# Side-chain swaps in a nanobody modelled against peptide-methionine (R)-S-oxide reductase

The target is a bacterial peptide-methionine (R)-S-oxide reductase.

Target sequence: MKKDKEYWKKNLDKMSYEVLRNAATEMPFSGKYNMFFDNGLYKCKGCGNVLFDSKSKFDSGCGWPSFDECIKGSIIYKEDNSLNRKRTEILCSNCDGHLGHVFDDGPTETGLRYCVNSASLNFKKD

Starting nanobody, numbered sequentially along the chain: DVQLQESGGGLVQAGGSLRLSCAASGSTSFILAMGWWRQAPGKEREFVARISRGGRTTLADSVKGRFTISIDSAENTLALQMNRLKPEDTAVYYCFALNNGRYWGQGTQVTVSS

Computed backbone of the complex, before any changes:
């Protein structure tokens, strides 16, 4: 899915635009999905692509929504060498919107922690 | 999609050793972790070992000190070295990969005779 900058500015609130299109990070503990554990699906706020199932969500204590597994085919991974760290950036596979990063320090069976900005997500209750 | 092919299974006597391999092909440019699960007859599939893209390894308590997991990142080939095998290690061993979801191999039989 390809759209120009004006489409995204028109269709997204400011924080979601900055996260999805400019790779901003919301402040820790500020996002509405940080301590939110209702059953349902998490979709890309930019394009509606289904990204995570609530069954994969866990409390990491890190201040951002955390998931231990993504929906099959939903994520693009990119190396991110910013901030003097080697991190793996995660993007929506449909619109290339920035979601956050994935780490290998997760406590569950996958060992993964998808650390995602709430501003990049819309939740759909079951 | 990622395709996984296990090899190296077989019959071995208790106390012996066996080395499993798993070759990954297809869309392998960004595999976050690879590992092994096993399933004995009549039991649920259980975690054995995992190695992340960054080299972090995790082993199940039941195999710590006996099994070693490694990956040849140039060949996308996963290995499980199994030493001091016991009859209770008898199972089908499945390679798995984490990318955009979980991908499973077809499994390779390991049988440890007493």

All structures and binding outcomes described here are computational predictions, drawn from a model of the interface rather than from measurement.

## The CDR3 and CDR1 loops

The first mutant swaps G to L at position 101 in CDR3, and predicted binding is sharply reduced. In the starting design, the binder's G101 only grazes target C70 and K72. With leucine, the model finds no reliable placement for the nanobody. Glycine has no side chain and permits unusual backbone angles, so the loop may need either its small size or its flexibility.

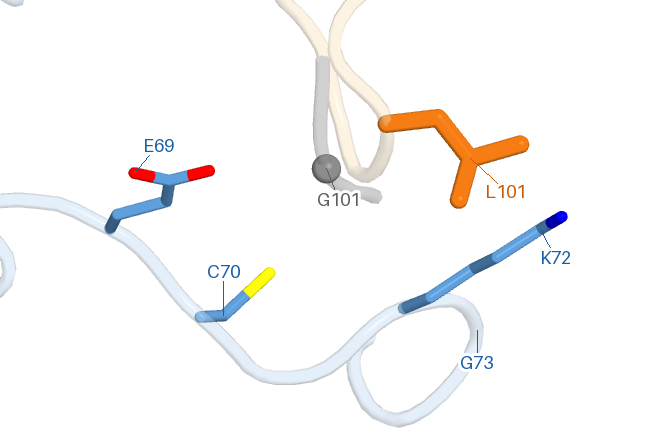
G to L at position 101 near target E69, C70, K72 and G73, with the old side chain in gray, the new one in orange and target residues in blue. Dashes in these pictures mark polar contacts in a single prediction; some don't hold up in repeat predictions, and the text doesn't count them.

Swapping G to M at position 101 is also predicted to be severely damaging. The light contact with target C70 and K72 again gives way to an uncertain complex. Methionine is unbranched and more pliable than leucine, which suggests that the difficulty goes beyond the shape of one particular side chain.

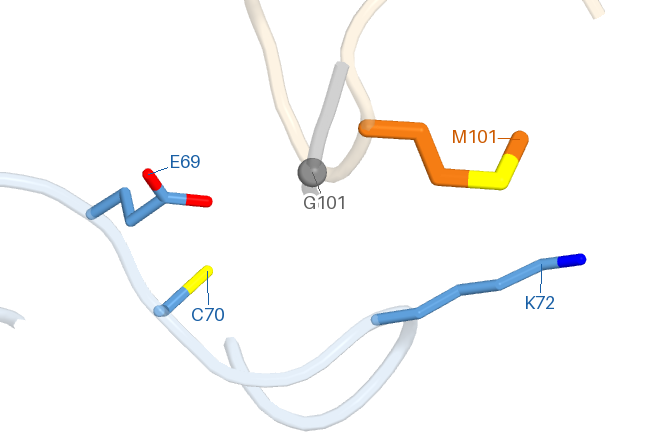
G to M at position 101, with target E69, C70 and K72.

With L to T at position 32 in CDR1, the modelled interaction gets much weaker. The binder's L32 rests against target Y77, V102 and L112, a largely hydrophobic patch, whereas the threonine mutant has no dependable binding geometry. Shorter and more polar, threonine probably cannot cover that surface.

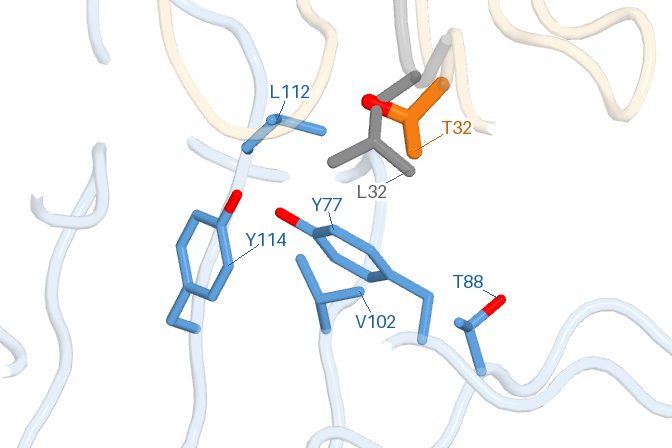
L to T at position 32, with target Y77, T88, V102, L112 and Y114.

The swap of N to K at position 99 in CDR3 is predicted to be advantageous, and this mutant becomes the incumbent, the best design so far. Both residues hydrogen-bond to target Y77 through their backbone, so the contacts change elsewhere. The binder's R53 gains a salt bridge to target E79 and a hydrogen bond to T88, while its N100 loses its packing and hydrogen bond with target I75. The benefit may come from a small shift in how the nanobody sits.

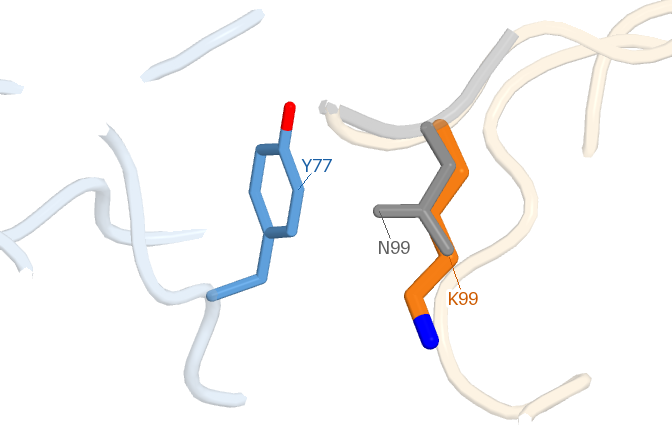
N to K at position 99, with target Y77.

## Around target E79 and L112

Predicted binding falls steeply with R to H at position 53 in CDR2. The incumbent's arginine pairs with target E79 and hydrogen-bonds to T88, but histidine makes no lasting contact. It is shorter and mostly uncharged at neutral pH, so it plausibly lacks both the reach and the charge to engage the glutamate.

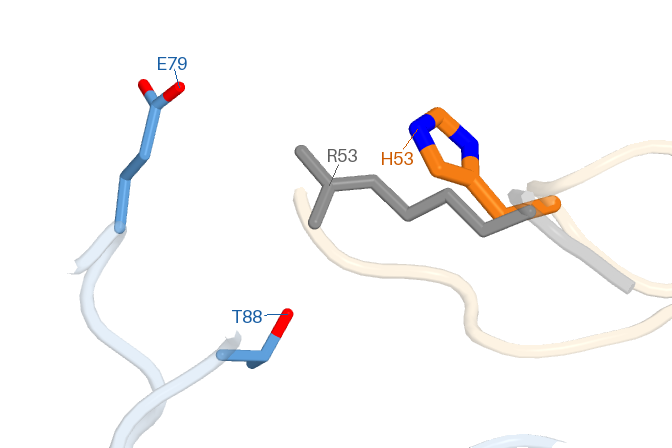
R to H at position 53, with target E79 and T88.

A swap of L to Y at position 98 in CDR3 is tolerated, with predicted binding essentially unchanged, and the incumbent stays. Leucine lies against target T110 and L112. Tyrosine keeps L112, exchanges T110 for E69 and Y114, and hydrogen-bonds to Y114 and the backbone of C70. Meanwhile, the binder's R53 loses its bond to target T88, and its R102 stops packing against target E69. These gains and losses may roughly cancel.

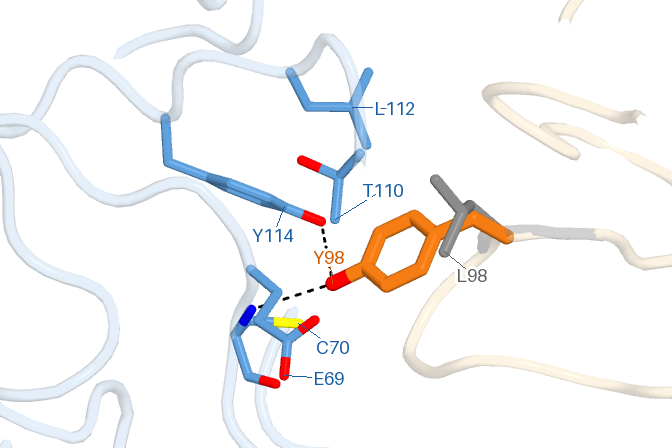
L to Y at position 98, with target E69, C70, T110, L112 and Y114.

The modelled interaction gets stronger with A to V at position 33 in CDR1, and the swap is carried forward. Alanine has no persistent contact, while valine reaches target L112, which the binder's L32 and L98 already touch. Some polar contacts lapse: binder R50 with the backbone of target T110, binder R53 with target T88, and binder R102 with target E109. The fuller hydrophobic cover of L112 appears to outweigh them.

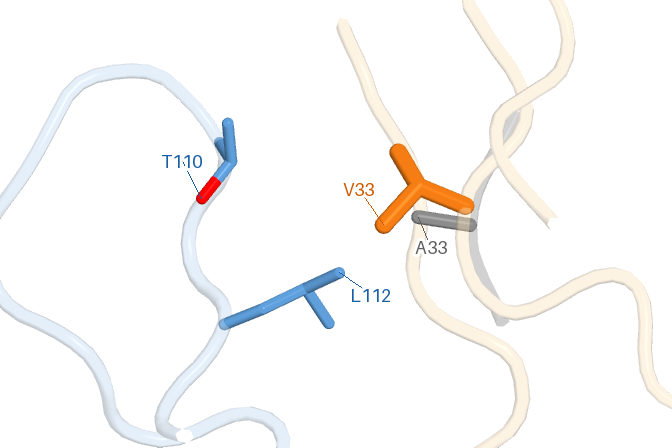
A to V at position 33, with target T110 and L112.

## Around target E69 and D104

The next mutant combines F to M at position 30 with R to N at position 102, and is predicted to be highly damaging. In the incumbent, F30 spreads across target Y77, K78, E79 and T88, and R102 forms a salt bridge with target E69. The mutant cannot be placed on the target with confidence. Losing the aromatic ring, the positive charge or both could be responsible.

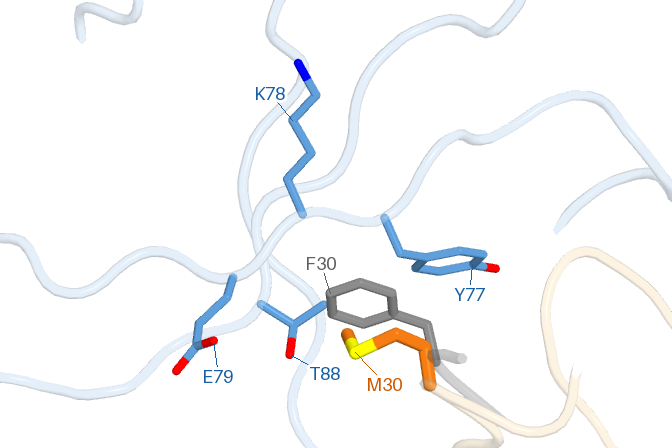
F to M at position 30, with target Y77, K78, E79 and T88.

On its own, R to P at position 102 greatly reduces predicted binding and leaves the complex poorly defined. Proline cannot replace the salt bridge to target E69. It also restricts the backbone and lacks an amide hydrogen, so a distortion of CDR3 may add to the cost.

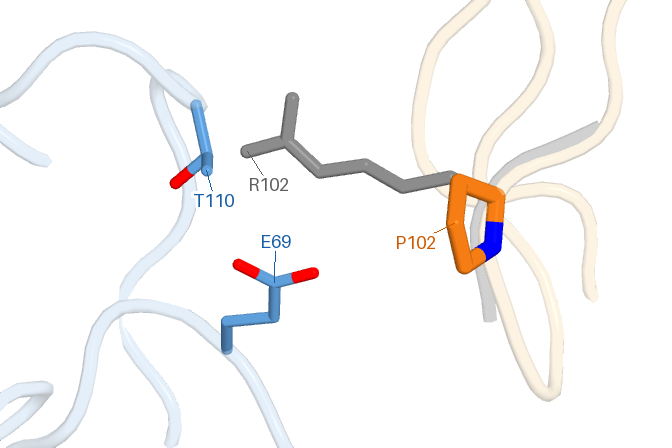
R to P at position 102, laid onto the earlier design's pose, with target E69 and T110.

Swapping R to A at position 56 in CDR2 weakens the modelled interaction. Arginine lies along target D104, pairs with its charge and hydrogen-bonds to its backbone, whereas alanine scarcely reaches it. A long, positive side chain seems well suited to this acidic loop.

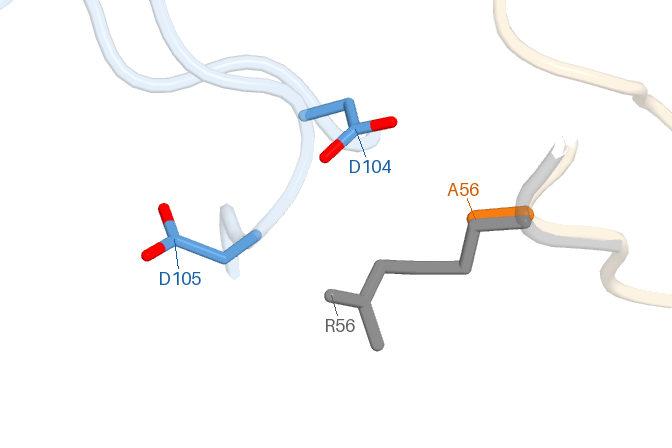
R to A at position 56, with target D104 and D105.

For L to H at position 98, predicted binding is much reduced. Histidine retains leucine's contact with target L112, trades T110 for E69 and hydrogen-bonds to Y114, as does the backbone of the binder's K99. The tolerated tyrosine made similar contacts, so these do not explain the loss. One possibility is that histidine's polar ring suits the surroundings of L112 less well than the more hydrophobic leucine or tyrosine.

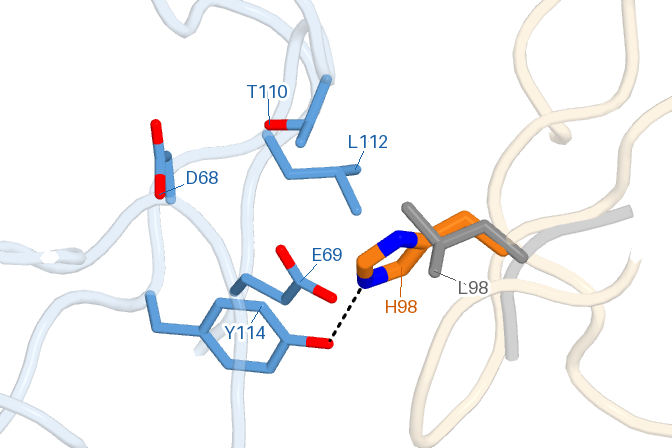
L to H at position 98, with target D68, E69, T110, L112 and Y114.

The swap of G to D at position 54 in CDR2 is predicted to be strongly damaging. Glycine only brushes target D104, and aspartate places a negative charge close beside it. Repulsion is the likely cause, and a regained hydrogen bond from binder R53 to target T88 does not compensate.

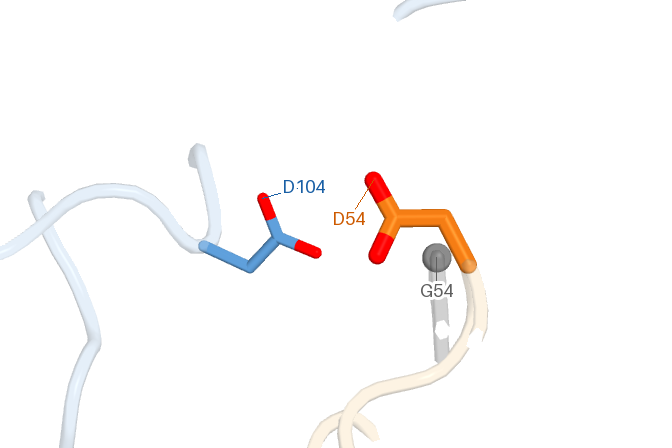
G to D at position 54, with target D104.

## The periphery and the CDR3 contact surface

Predicted binding is improved by S to D at position 29 in CDR1 together with T to A at position 58 in CDR2, and this mutant becomes the incumbent. Neither position makes a stable contact with the target before or after, so the contacts offer no explanation. An effect on loop shape or overall charge is conceivable, but neither swap can be credited individually.

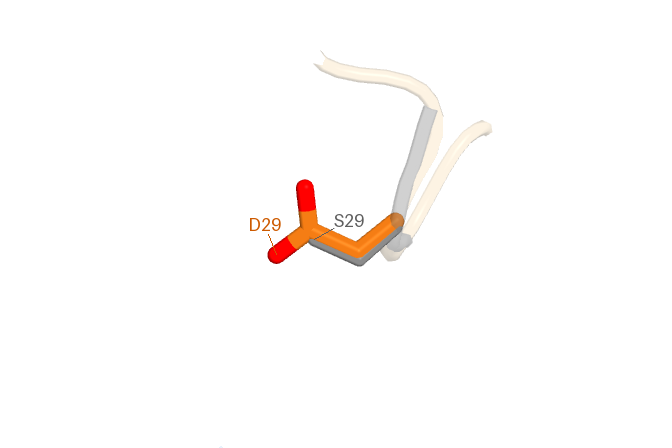
S to D at position 29, with no target residue close enough to be drawn.

With K to W at position 99, the modelled interaction becomes far weaker. Tryptophan keeps the backbone hydrogen bond to target Y77 and also packs against that residue. The binder's N100 recovers its contacts with target I75, and its Y103 settles against target K72. These additions do not account for the result, although the bulky ring may favor a less suitable loop arrangement. More contact need not mean better predicted binding.

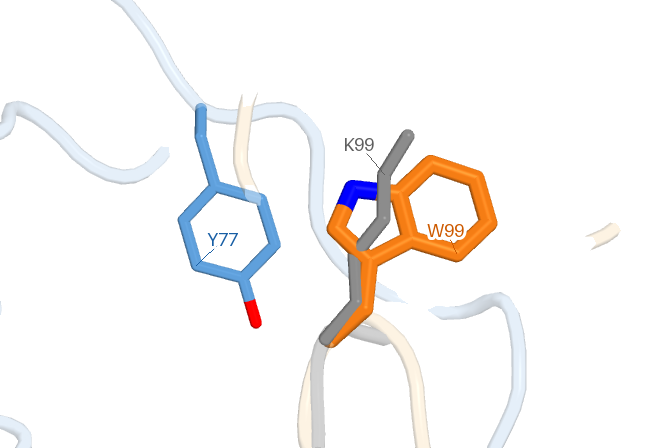
K to W at position 99, with target Y77.

The swap of L to H at position 98, now made in the updated incumbent, is again predicted to be damaging, though less severely. Here both side chains pack against target E69, T110 and L112. The mutant adds a backbone hydrogen bond from binder K99 to target Y114, and packing of binder Y103 on target K72. Since position 98 keeps the same partners, histidine's polarity remains a plausible explanation.

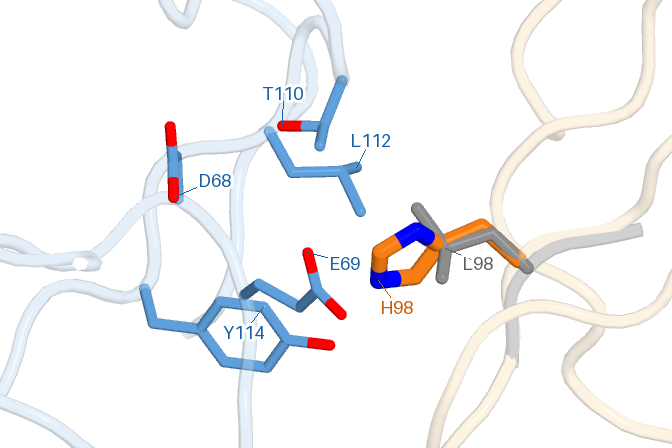
L to H at position 98 in the updated incumbent, with target D68, E69, T110, L112 and Y114.

The conservative swap of R to K at position 102 reduces predicted binding. Lysine preserves the salt bridge with target E69, and the binder's Y103 gains contact with target K72. Charge alone therefore seems insufficient, and arginine's broad, flat guanidinium group may engage the glutamate better.

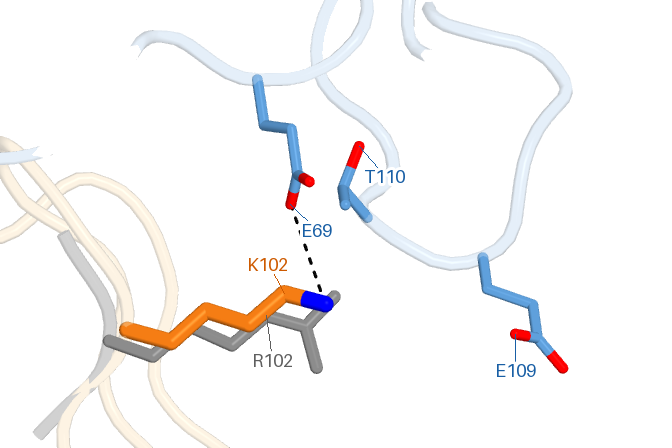
R to K at position 102, with target E69, E109 and T110.

Combining S to P at position 52 with L to I at position 98 makes the modelled interaction much weaker. Proline still touches target D104 but lacks serine's hydrogen bond to it, and isoleucine keeps target T110 and L112 but loses E69. Elsewhere in the binder, R56 stops packing on target D104, the G54 backbone bonds to that aspartate, and Y103 meets target K72. Both swaps remove a contact, so the loss cannot be assigned to either.

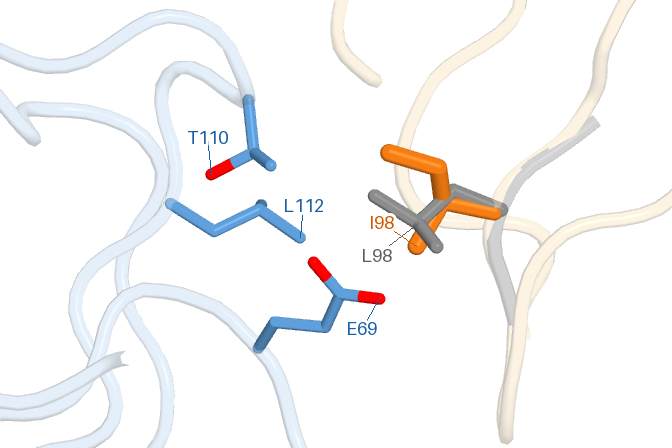
L to I at position 98, with target E69, T110 and L112.

## The interface as a whole

The best design carries S to D at position 29, A to V at position 33, T to A at position 58 and N to K at position 99. Its predicted binding is far better than that of the starting nanobody, and its interface is modelled with confidence.

Final sequence: DVQLQESGGGLVQAGGSLRLSCAASGSTDFILVMGWWRQAPGKEREFVARISRGGRTALADSVKGRFTISIDSAENTLALQMNRLKPEDTAVYYCFALKNGRYWGQGTQVTVSS

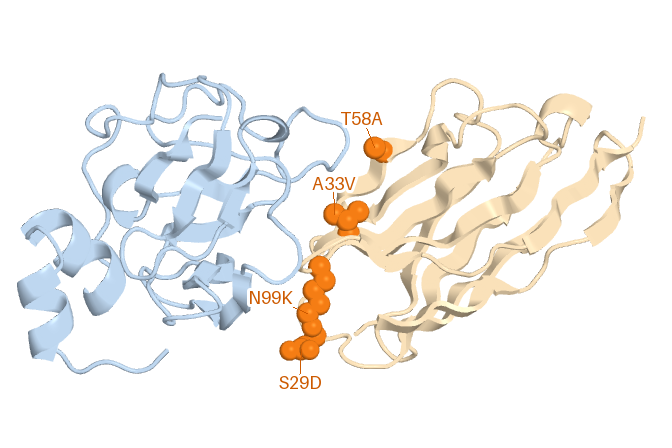
The final complex, with the target in pale blue, the binder in pale orange and the side chains that differ from the start as orange spheres.

The predictions favor hydrophobic cover of target Y77, V102 and L112. Binder L32 spans this patch, while V33 and L98 close around L112, with tyrosine tolerated at position 98. Binder F30 covers target Y77 to E79 and T88, although it is never swapped alone. Binder W37 and R50, both untested, meet target E109 and T110.

Near the target's acidic residues, the predictions favor arginine: binder R102 pairs with target E69, and binder R56 lies against target D104 and D105, beside the hydrogen bond from binder S52 to D104. Arginine is also preferred to histidine at position 53, although its bridge to target E79 is not a steady feature of the final model. In CDR3, the binder's K99 and N100 use their backbones to bond to target Y77 and G73, with lysine preferred at 99 and glycine at 101.

The predictions disfavor large side chains at binder position 101, tryptophan at 99, threonine at 32, histidine at 98, alanine at 56, proline or lysine at 102, and a negative charge at 54 beside target D104.